Researcher: The target is a DUF397 domain-containing protein from Actinosynnema: MSQAVSEDAPGVGRREWPVDCIDSYATGNTCVVEVSGDVVEVIGPEAEFCFALDVEQVPGFQAALASALAGARDCRTRRARR

The starting design is a 74-residue minibinder: MREIKKGNLKIIIKEFIDKNGDIQYIAIESTDEDEIYKLKLIMKSGKVDVLYFKDLEQLEEFYDVILEIKLENQ

Structure prediction before any mutation:
């Protein structure tokens, strides 16, 4: 059977998302987003910080991050036009 | 919160109020010179935690991961 039927990830079972980042010394590192039950945890490089969201708080965090990121894109666009 | 510009530092501040959690708001900061992006989480206690990204594209990858969270698959 062809593997090209769906490009959807196996989303229901996924519990960890490693994301590339840098540490405070600008050295390449990894942060991890984890889902455990009704909680999402974000763990910074070398576990320097950790915060958690209950499942009910995720949409609000997504919206705030989307808004902040839109602002960052706009600022970069303004700078590029200089 | 308003955007704040300080010399070579661009500060982008957006408000997120988590009624049941410790986070008061998040902010994205960058400078004109090194293109490093900081995602700051400002806690209600006043504590600040920072994630650093080498460019905006890397921060966008983090955001894409946050969007993929489907705890109840709804």
């Amino acid at each position: 059977m062809s593997q090209a039927v769906s490009e959807d990830a196996p989303g229901v079972g996924r519990r960890e998302w490693p994301v590339d980042c840098i540490d405070s010394y600008a050295t390449g590192n990894t942060c991890v987003v984890e889902v455990s039950g009704d909680v999402v945890e974000v763990i910074g490089p070398e576990a320097e910080f950790c915060f958690a969201l209950d499942v009910e708080q995720v949409p609000g965090f997504q919206a705030a991050l989307a808004s902040a990121l839109a602002g960052a894109r706009d600022c970069r666009t303004r700078r590029a036009r200089r | 919160m308003r955007e704040i510009k300080k010399g070579n530092l661009k500060i982008i501040i957006k408000e997120f109020i988590d009624k049941n959690g410790d986070i008061q708001y998040i902010a994205i900061e960058s400078t004109d010179e090194d293109e490093i992006y900081k995602l700051k989480l400002i806690m209600k206690s006043g504590k600040v935690d920072v994630l650093y990204f080498k460019d905006l594209e890397q921060l966008e990858e983090f955001y894409d991961v946050i969007l993929e969270i489907k705890l109840e698959n709804q």

How does it sit?

Modeller: All structures and binding effects here are computed, not measured. The binder's helix lays Phe62, Val65, Ile66 and Ile69 against the target's hydrophobic strand residues. Its Ile26, Ile28, Leu59 and Tyr63 cover the target helix from Phe61 to Leu69, and its Tyr52 pairs backbones with target Ile22. Acidic binder residues meet the target's Arg73, Arg76 and Arg79.

Researcher: How does the binder edit Asp32 to Tyr rank against the start?

Modeller: They look equivalent in the predictions, so the start remains the working design. This loop residue loses its salt bridge to target Arg79 but still lies against it, suggesting the charge pair is dispensable.

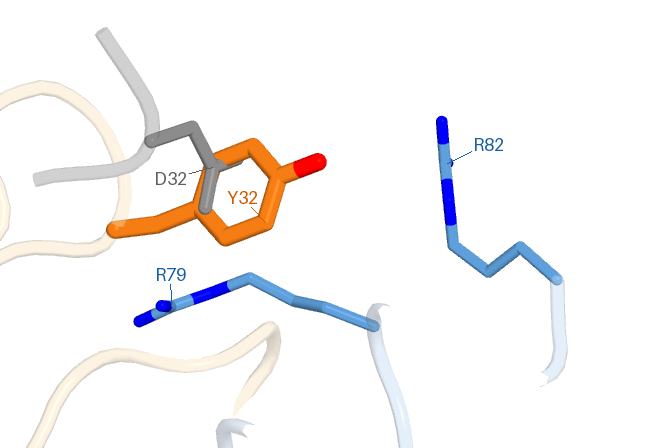
Asp32 to Tyr beside target Arg79 and Arg82, with the old side chain gray, the new one orange and target residues blue. The close-ups each come from a single predicted structure, whose polar contacts are dashed; only those that persist from model to model count as bonds in the text.

Researcher: What affinity change is expected for Gln58 to Glu, in the helix?

Modeller: None to speak of is predicted, and the edit is dropped. Gln58 hydrogen-bonds to the backbone of target Asp20 and touches Cys21. Glutamate gives up both and puts negative charge beside Asp20, apparently at little cost.

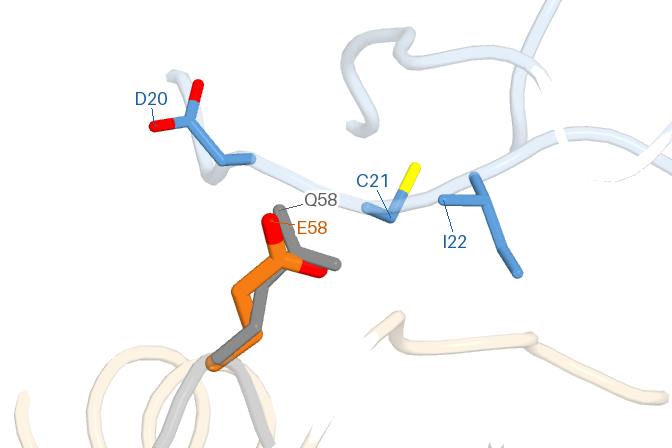
Gln58 to Glu with target Asp20, Cys21 and Ile22.

Researcher: Do Glu15 to Ser and Tyr63 to Val together improve, impair or maintain binding?

Modeller: They are predicted to maintain it, and neither is kept. Strand residue 15 only grazes target Ala64 to begin with. In the helix, valine loses tyrosine's reach to target Ala66 but still covers Leu65 and Leu69, which may be enough.

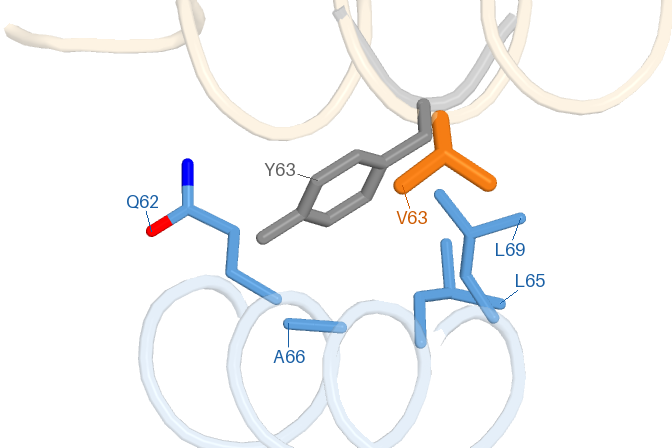
Tyr63 to Val with target Gln62, Leu65, Ala66 and Leu69.

Researcher: What happens to affinity with Phe16 to Ser and Phe62 to Trp?

Modeller: Predicted affinity holds steady, so the working design stands. Loop residue 16 lets go of target Phe61. Tryptophan picks that ring up while retaining position 62's contacts with target Val19, Val33, Val42 and Leu65. The edits may offset each other, or each may matter little.

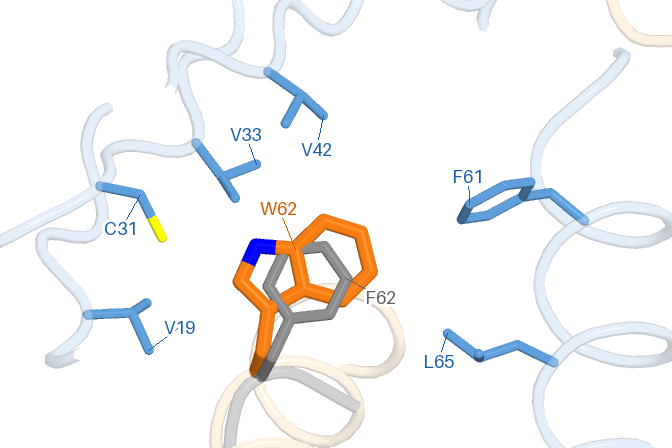
Phe62 to Trp among target Val19, Cys31, Val33, Val42, Phe61 and Leu65.

Researcher: Do Lys14 to Glu and Gly21 to Ser weaken the interaction?

Modeller: No, the modelled interaction tightens, and this mutant becomes the working design. Neither original residue has a lasting target contact. Now Glu14, on a strand, rests against target Ala64 and hydrogen-bonds to Ser67, while loop residue Ser21 meets target Gln57. Binder Glu3 also gains a salt bridge to target Arg78. The added polar contacts plausibly help, though the edits' shares cannot be separated.

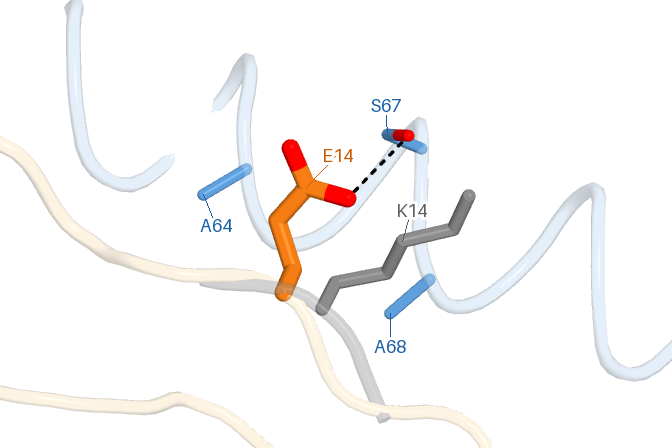
Lys14 to Glu with target Ala64, Ser67 and Ala68.

Researcher: Would Ile28 to Leu bind more weakly than the working design, or more strongly?

Modeller: More weakly, the prediction says, so isoleucine stays. From its strand it spans target Ala68, Leu69 and Ala72, whereas leucine holds only Ala68. The two are equal in size, so branching near the backbone probably fits this shallow surface better.

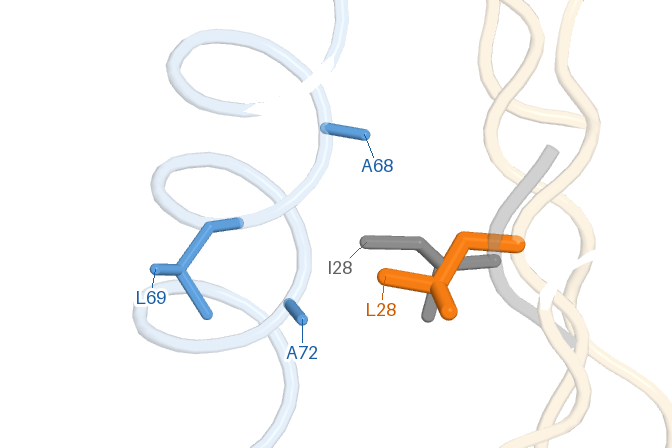
Ile28 to Leu with target Ala68, Leu69 and Ala72.

Researcher: Which binds more strongly, the Asp49 to Arg mutant or the working design?

Modeller: The mutant appears stronger in the model and takes over as the working design. Both side chains touch target Cys50 from a binder strand. Elsewhere, binder Asp18 gains target Gln57 and binder Ile23 gains target Phe51, while binder Leu39 leaves target Leu65. Arginine forms no salt bridge, so the local contacts do not explain the gain.

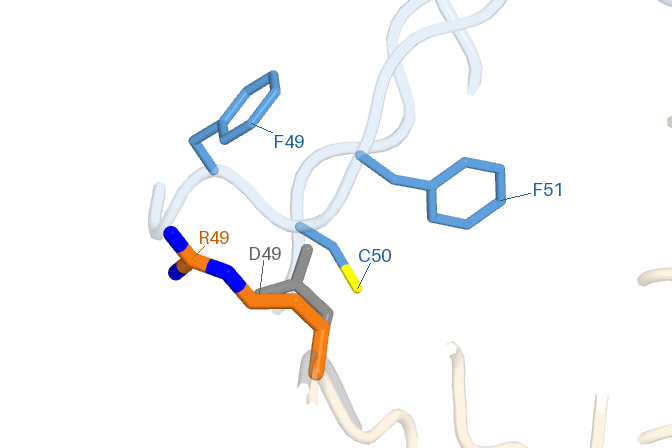
Asp49 to Arg with target Phe49, Cys50 and Phe51.

Researcher: What change is expected from Ser30 to Gln with Lys70 to Tyr?

Modeller: A large predicted decrease in affinity, so both are discarded. In the working design, strand residue Ser30 hydrogen-bonds to target Arg79 and helix residue Lys70 lies against target Gln62. The mutant cannot be placed reliably. Added bulk could crowd either site, but that is a guess.

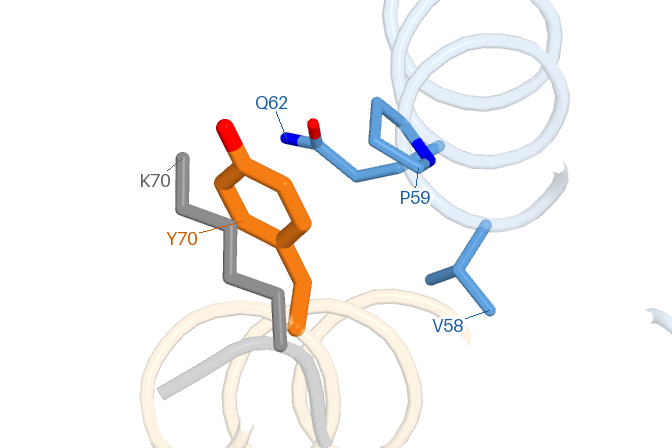
Lys70 to Tyr with target Val58, Pro59 and Gln62.

Researcher: What is your estimate for Glu14 to Asp with Leu41 to Tyr?

Modeller: They are predicted to impair binding severely and are not kept. Aspartate retains the charge but loses target Ala64 and the Ser67 hydrogen bond, presumably because it is too short. On another strand, residue 41 keeps target Phe51 but trades Phe61 for Cys50. The binder's Glu3 also loses target Arg78. Either edit could be responsible.

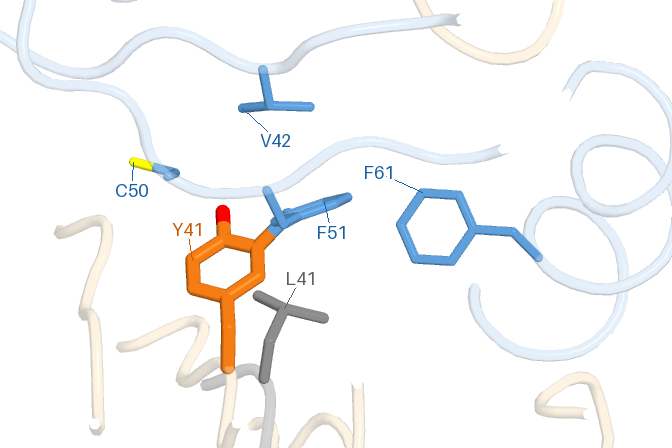
Leu41 to Tyr with target Val42, Cys50, Phe51 and Phe61.

Researcher: What happens when Arg49 to Lys and Leu59 to Gln go in?

Modeller: Predicted affinity falls sharply, and the working design is unchanged. Arg49 normally touches target Cys50, and helix residue Leu59 meets target Leu69, but this mutant has no trustworthy pose. Lysine preserves the charge, so I suspect the polar glutamine in a hydrophobic spot, though the pair cannot settle that.

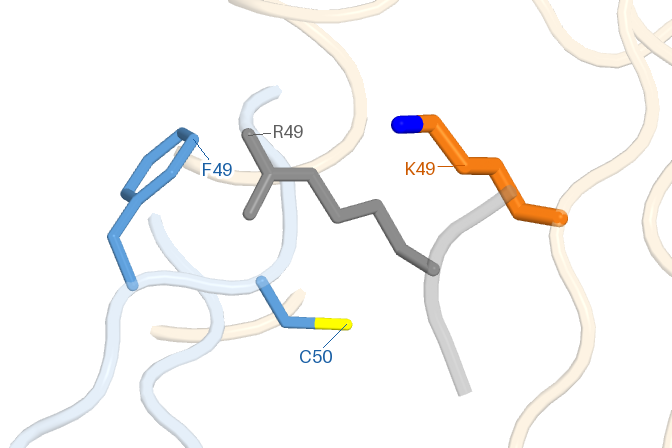
Arg49 to Lys, laid onto the earlier design's pose, with target Phe49 and Cys50.

Researcher: Do Glu14 to Pro and Glu61 to Trp weaken the interaction?

Modeller: Yes, greatly in the model, so neither is adopted. Proline loses the hydrogen bond to target Ser67, only brushes Ala64 and may distort the strand. In the helix, tryptophan removes a like charge near target Asp20 but makes little contact. Both Glu14 replacements lose the Ser67 bond, which points to its value, although each comes with another edit.

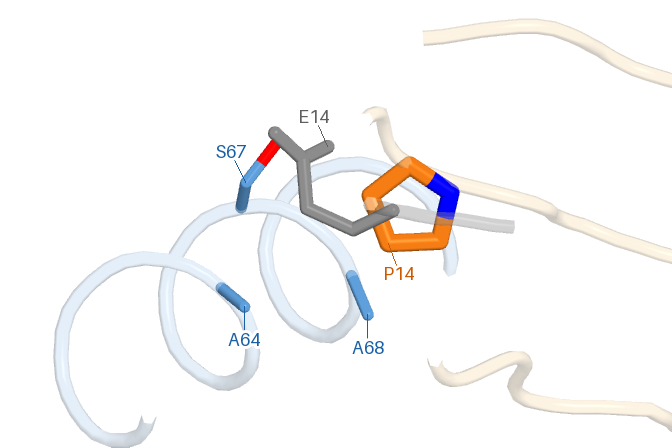
Glu14 to Pro with target Ala64, Ser67 and Ala68.

Researcher: Would Lys10 to Thr with Phe16 to Val bind more weakly or more strongly?

Modeller: Much more strongly, by the prediction, making this the new working design. Lys10, on a strand, puts positive charge near target Arg79. Threonine instead hydrogen-bonds to that arginine and nestles against Cys75, and binder Ser30 adds a backbone hydrogen bond to Arg79. Valine only skims target Gly60 and Phe61, where phenylalanine sits firmly. Replacing repulsion with a hydrogen bond is an appealing explanation, but neither edit is tested alone.

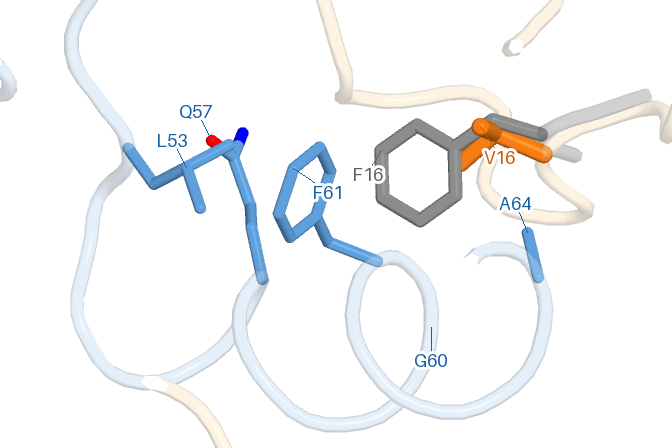
Phe16 to Val with target Leu53, Gln57, Gly60, Phe61 and Ala64.

Researcher: How does Leu67 to Ile rank against the working design?

Modeller: The working design is predicted to bind more strongly and is retained. Leu67 rests against target Gln62, which isoleucine hardly reaches. Binder Tyr63 also loses its hydrogen bond to that glutamine, although binder Ile66 gains a backbone one. Branching near the backbone may suit this helix position less well.

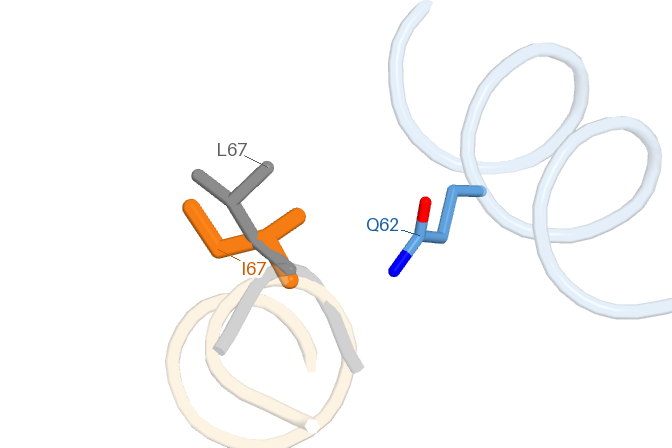
Leu67 to Ile with target Gln62.

Researcher: What is the expected affinity change for Phe53 to Tyr with Glu60 to Leu?

Modeller: A steep predicted decrease, so both are set aside. Strand residue Phe53 ordinarily meets target Cys21, while helix residue Glu60 touches target Leu69 and forms a salt bridge with Arg73. The mutant's placement is too uncertain to read. Leucine cannot make that bridge, and tyrosine might bury a hydroxyl, so either could contribute.

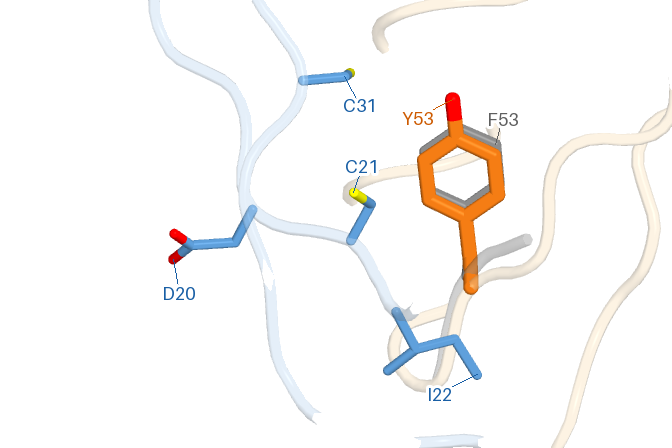
Phe53 to Tyr, laid onto the earlier design's pose, with target Asp20, Cys21, Ile22 and Cys31.

Researcher: Do Glu3 to Thr and Glu57 to Trp improve, impair or maintain binding?

Modeller: The prediction is that they maintain it, and they are not carried forward. Strand residue 3 loses its salt bridge to target Arg78, and helix residue 57 loses its bridge to target Arg76. Tryptophan lies against Arg76 instead, which may compensate. Neither bridge looks essential.

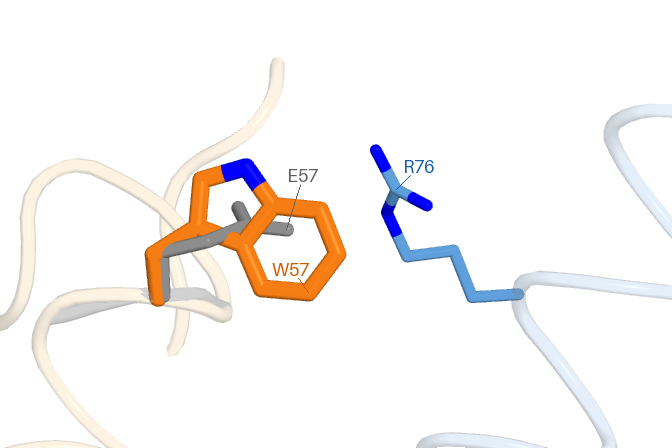
Glu57 to Trp with target Arg76.

Researcher: What happens to affinity with Ile69 to Val?

Modeller: It holds steady in the model, so isoleucine remains. Valine keeps this helix position's contacts with target Trp17, Val35 and Val40 and adds Val58. The patch seems content with a slightly smaller hydrophobic residue.

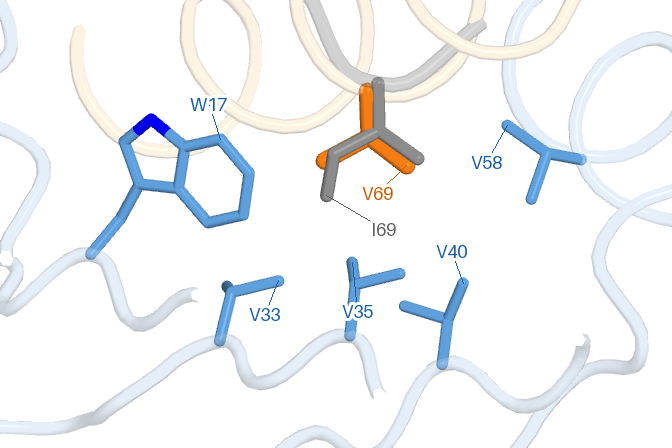
Ile69 to Val with target Trp17, Val33, Val35, Val40 and Val58.

Researcher: Do Thr10 to Asp and Ile28 to Met weaken the interaction?

Modeller: Yes, the predicted weakening is large, and both are rejected. Aspartate stays beside target Cys75 but loses the Arg79 hydrogen bond and forms no salt bridge, despite the opposite charge. Methionine leaves target Leu69 and only grazes Ala68 and Ala72. That echoes the leucine mutant at 28, though aspartate may share the blame.

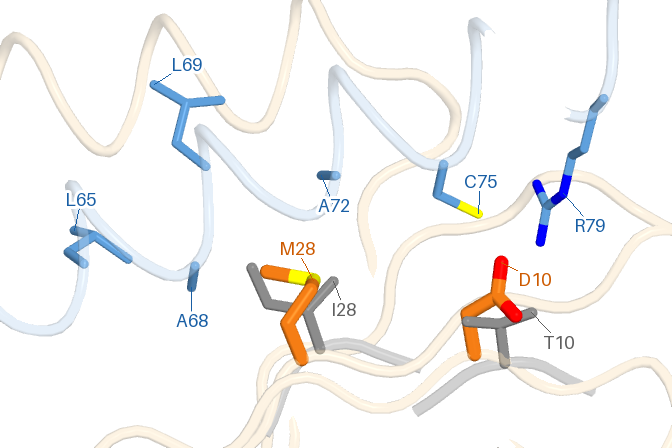
Ile28 to Met and Thr10 to Asp with target Leu65, Ala68, Leu69, Ala72, Cys75 and Arg79.

Researcher: Would Ile12 to Leu with Lys54 to Glu bind more weakly or more strongly?

Modeller: Probably neither, as the predictions are roughly equal, so the working design stays. On its strand, leucine keeps target Ala68 and Gly71 and adds Ala72, which binder Leu56 loses. Loop residue 54 largely withdraws from target Ile22. These small shifts may balance out.

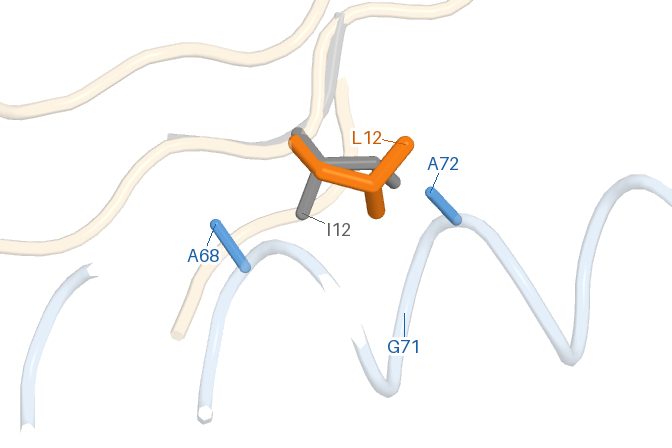
Ile12 to Leu with target Ala68, Gly71 and Ala72.

Researcher: Which design comes out best overall?

Modeller: The one carrying Lys10 to Thr, Lys14 to Glu, Phe16 to Val, Gly21 to Ser and Asp49 to Arg. It has a confidently modelled interface and is predicted to bind far better than the start.

Its sequence is: MREIKKGNLTIIIEEVIDKNSDIQYIAIESTDEDEIYKLKLIMKSGKVRVLYFKDLEQLEEFYDVILEIKLENQ

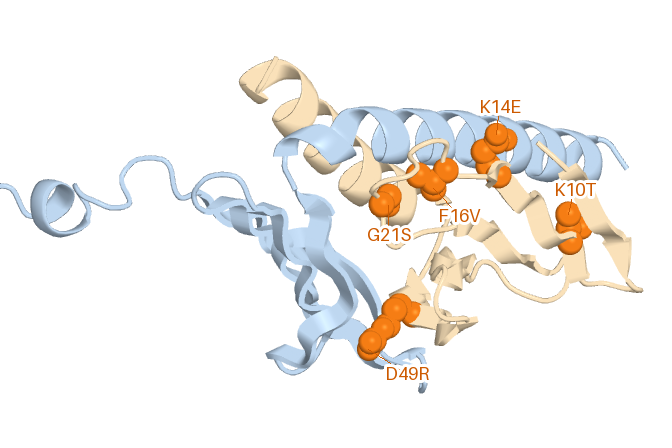
The whole final complex, with the target pale blue, the binder pale orange and side chains that differ from the start as orange spheres.

Researcher: What does this target want from a binder?

Modeller: The predictions favor a hydrophobic core. Binder Phe62, Val65 and Ile69 cover the target's strands, while Ile26, Ile28, Leu59 and Tyr63 cover its helix, and Tyr52 pairs backbones with target Ile22. Shape matters, with isoleucine preferred at binder position 28 and leucine at 67, although 69 accepts valine.

Around that core, they favor arginine over aspartate at 49 and, on evidence from paired edits, polar side chains that reach their partners: a small neutral threonine at 10 for target Arg79, and a long glutamate at 14 for target Ser67. The salt bridges from binder positions 3, 32 and 57 appear negotiable.

They argue against lysine at 10, shortening Glu14 or replacing it with proline, and leucine or methionine at 28. Enlarging Ser30, Leu41 or Phe53, putting tyrosine at 70, making Leu59 polar and removing Glu60's charge also look risky, though each is seen only alongside another edit.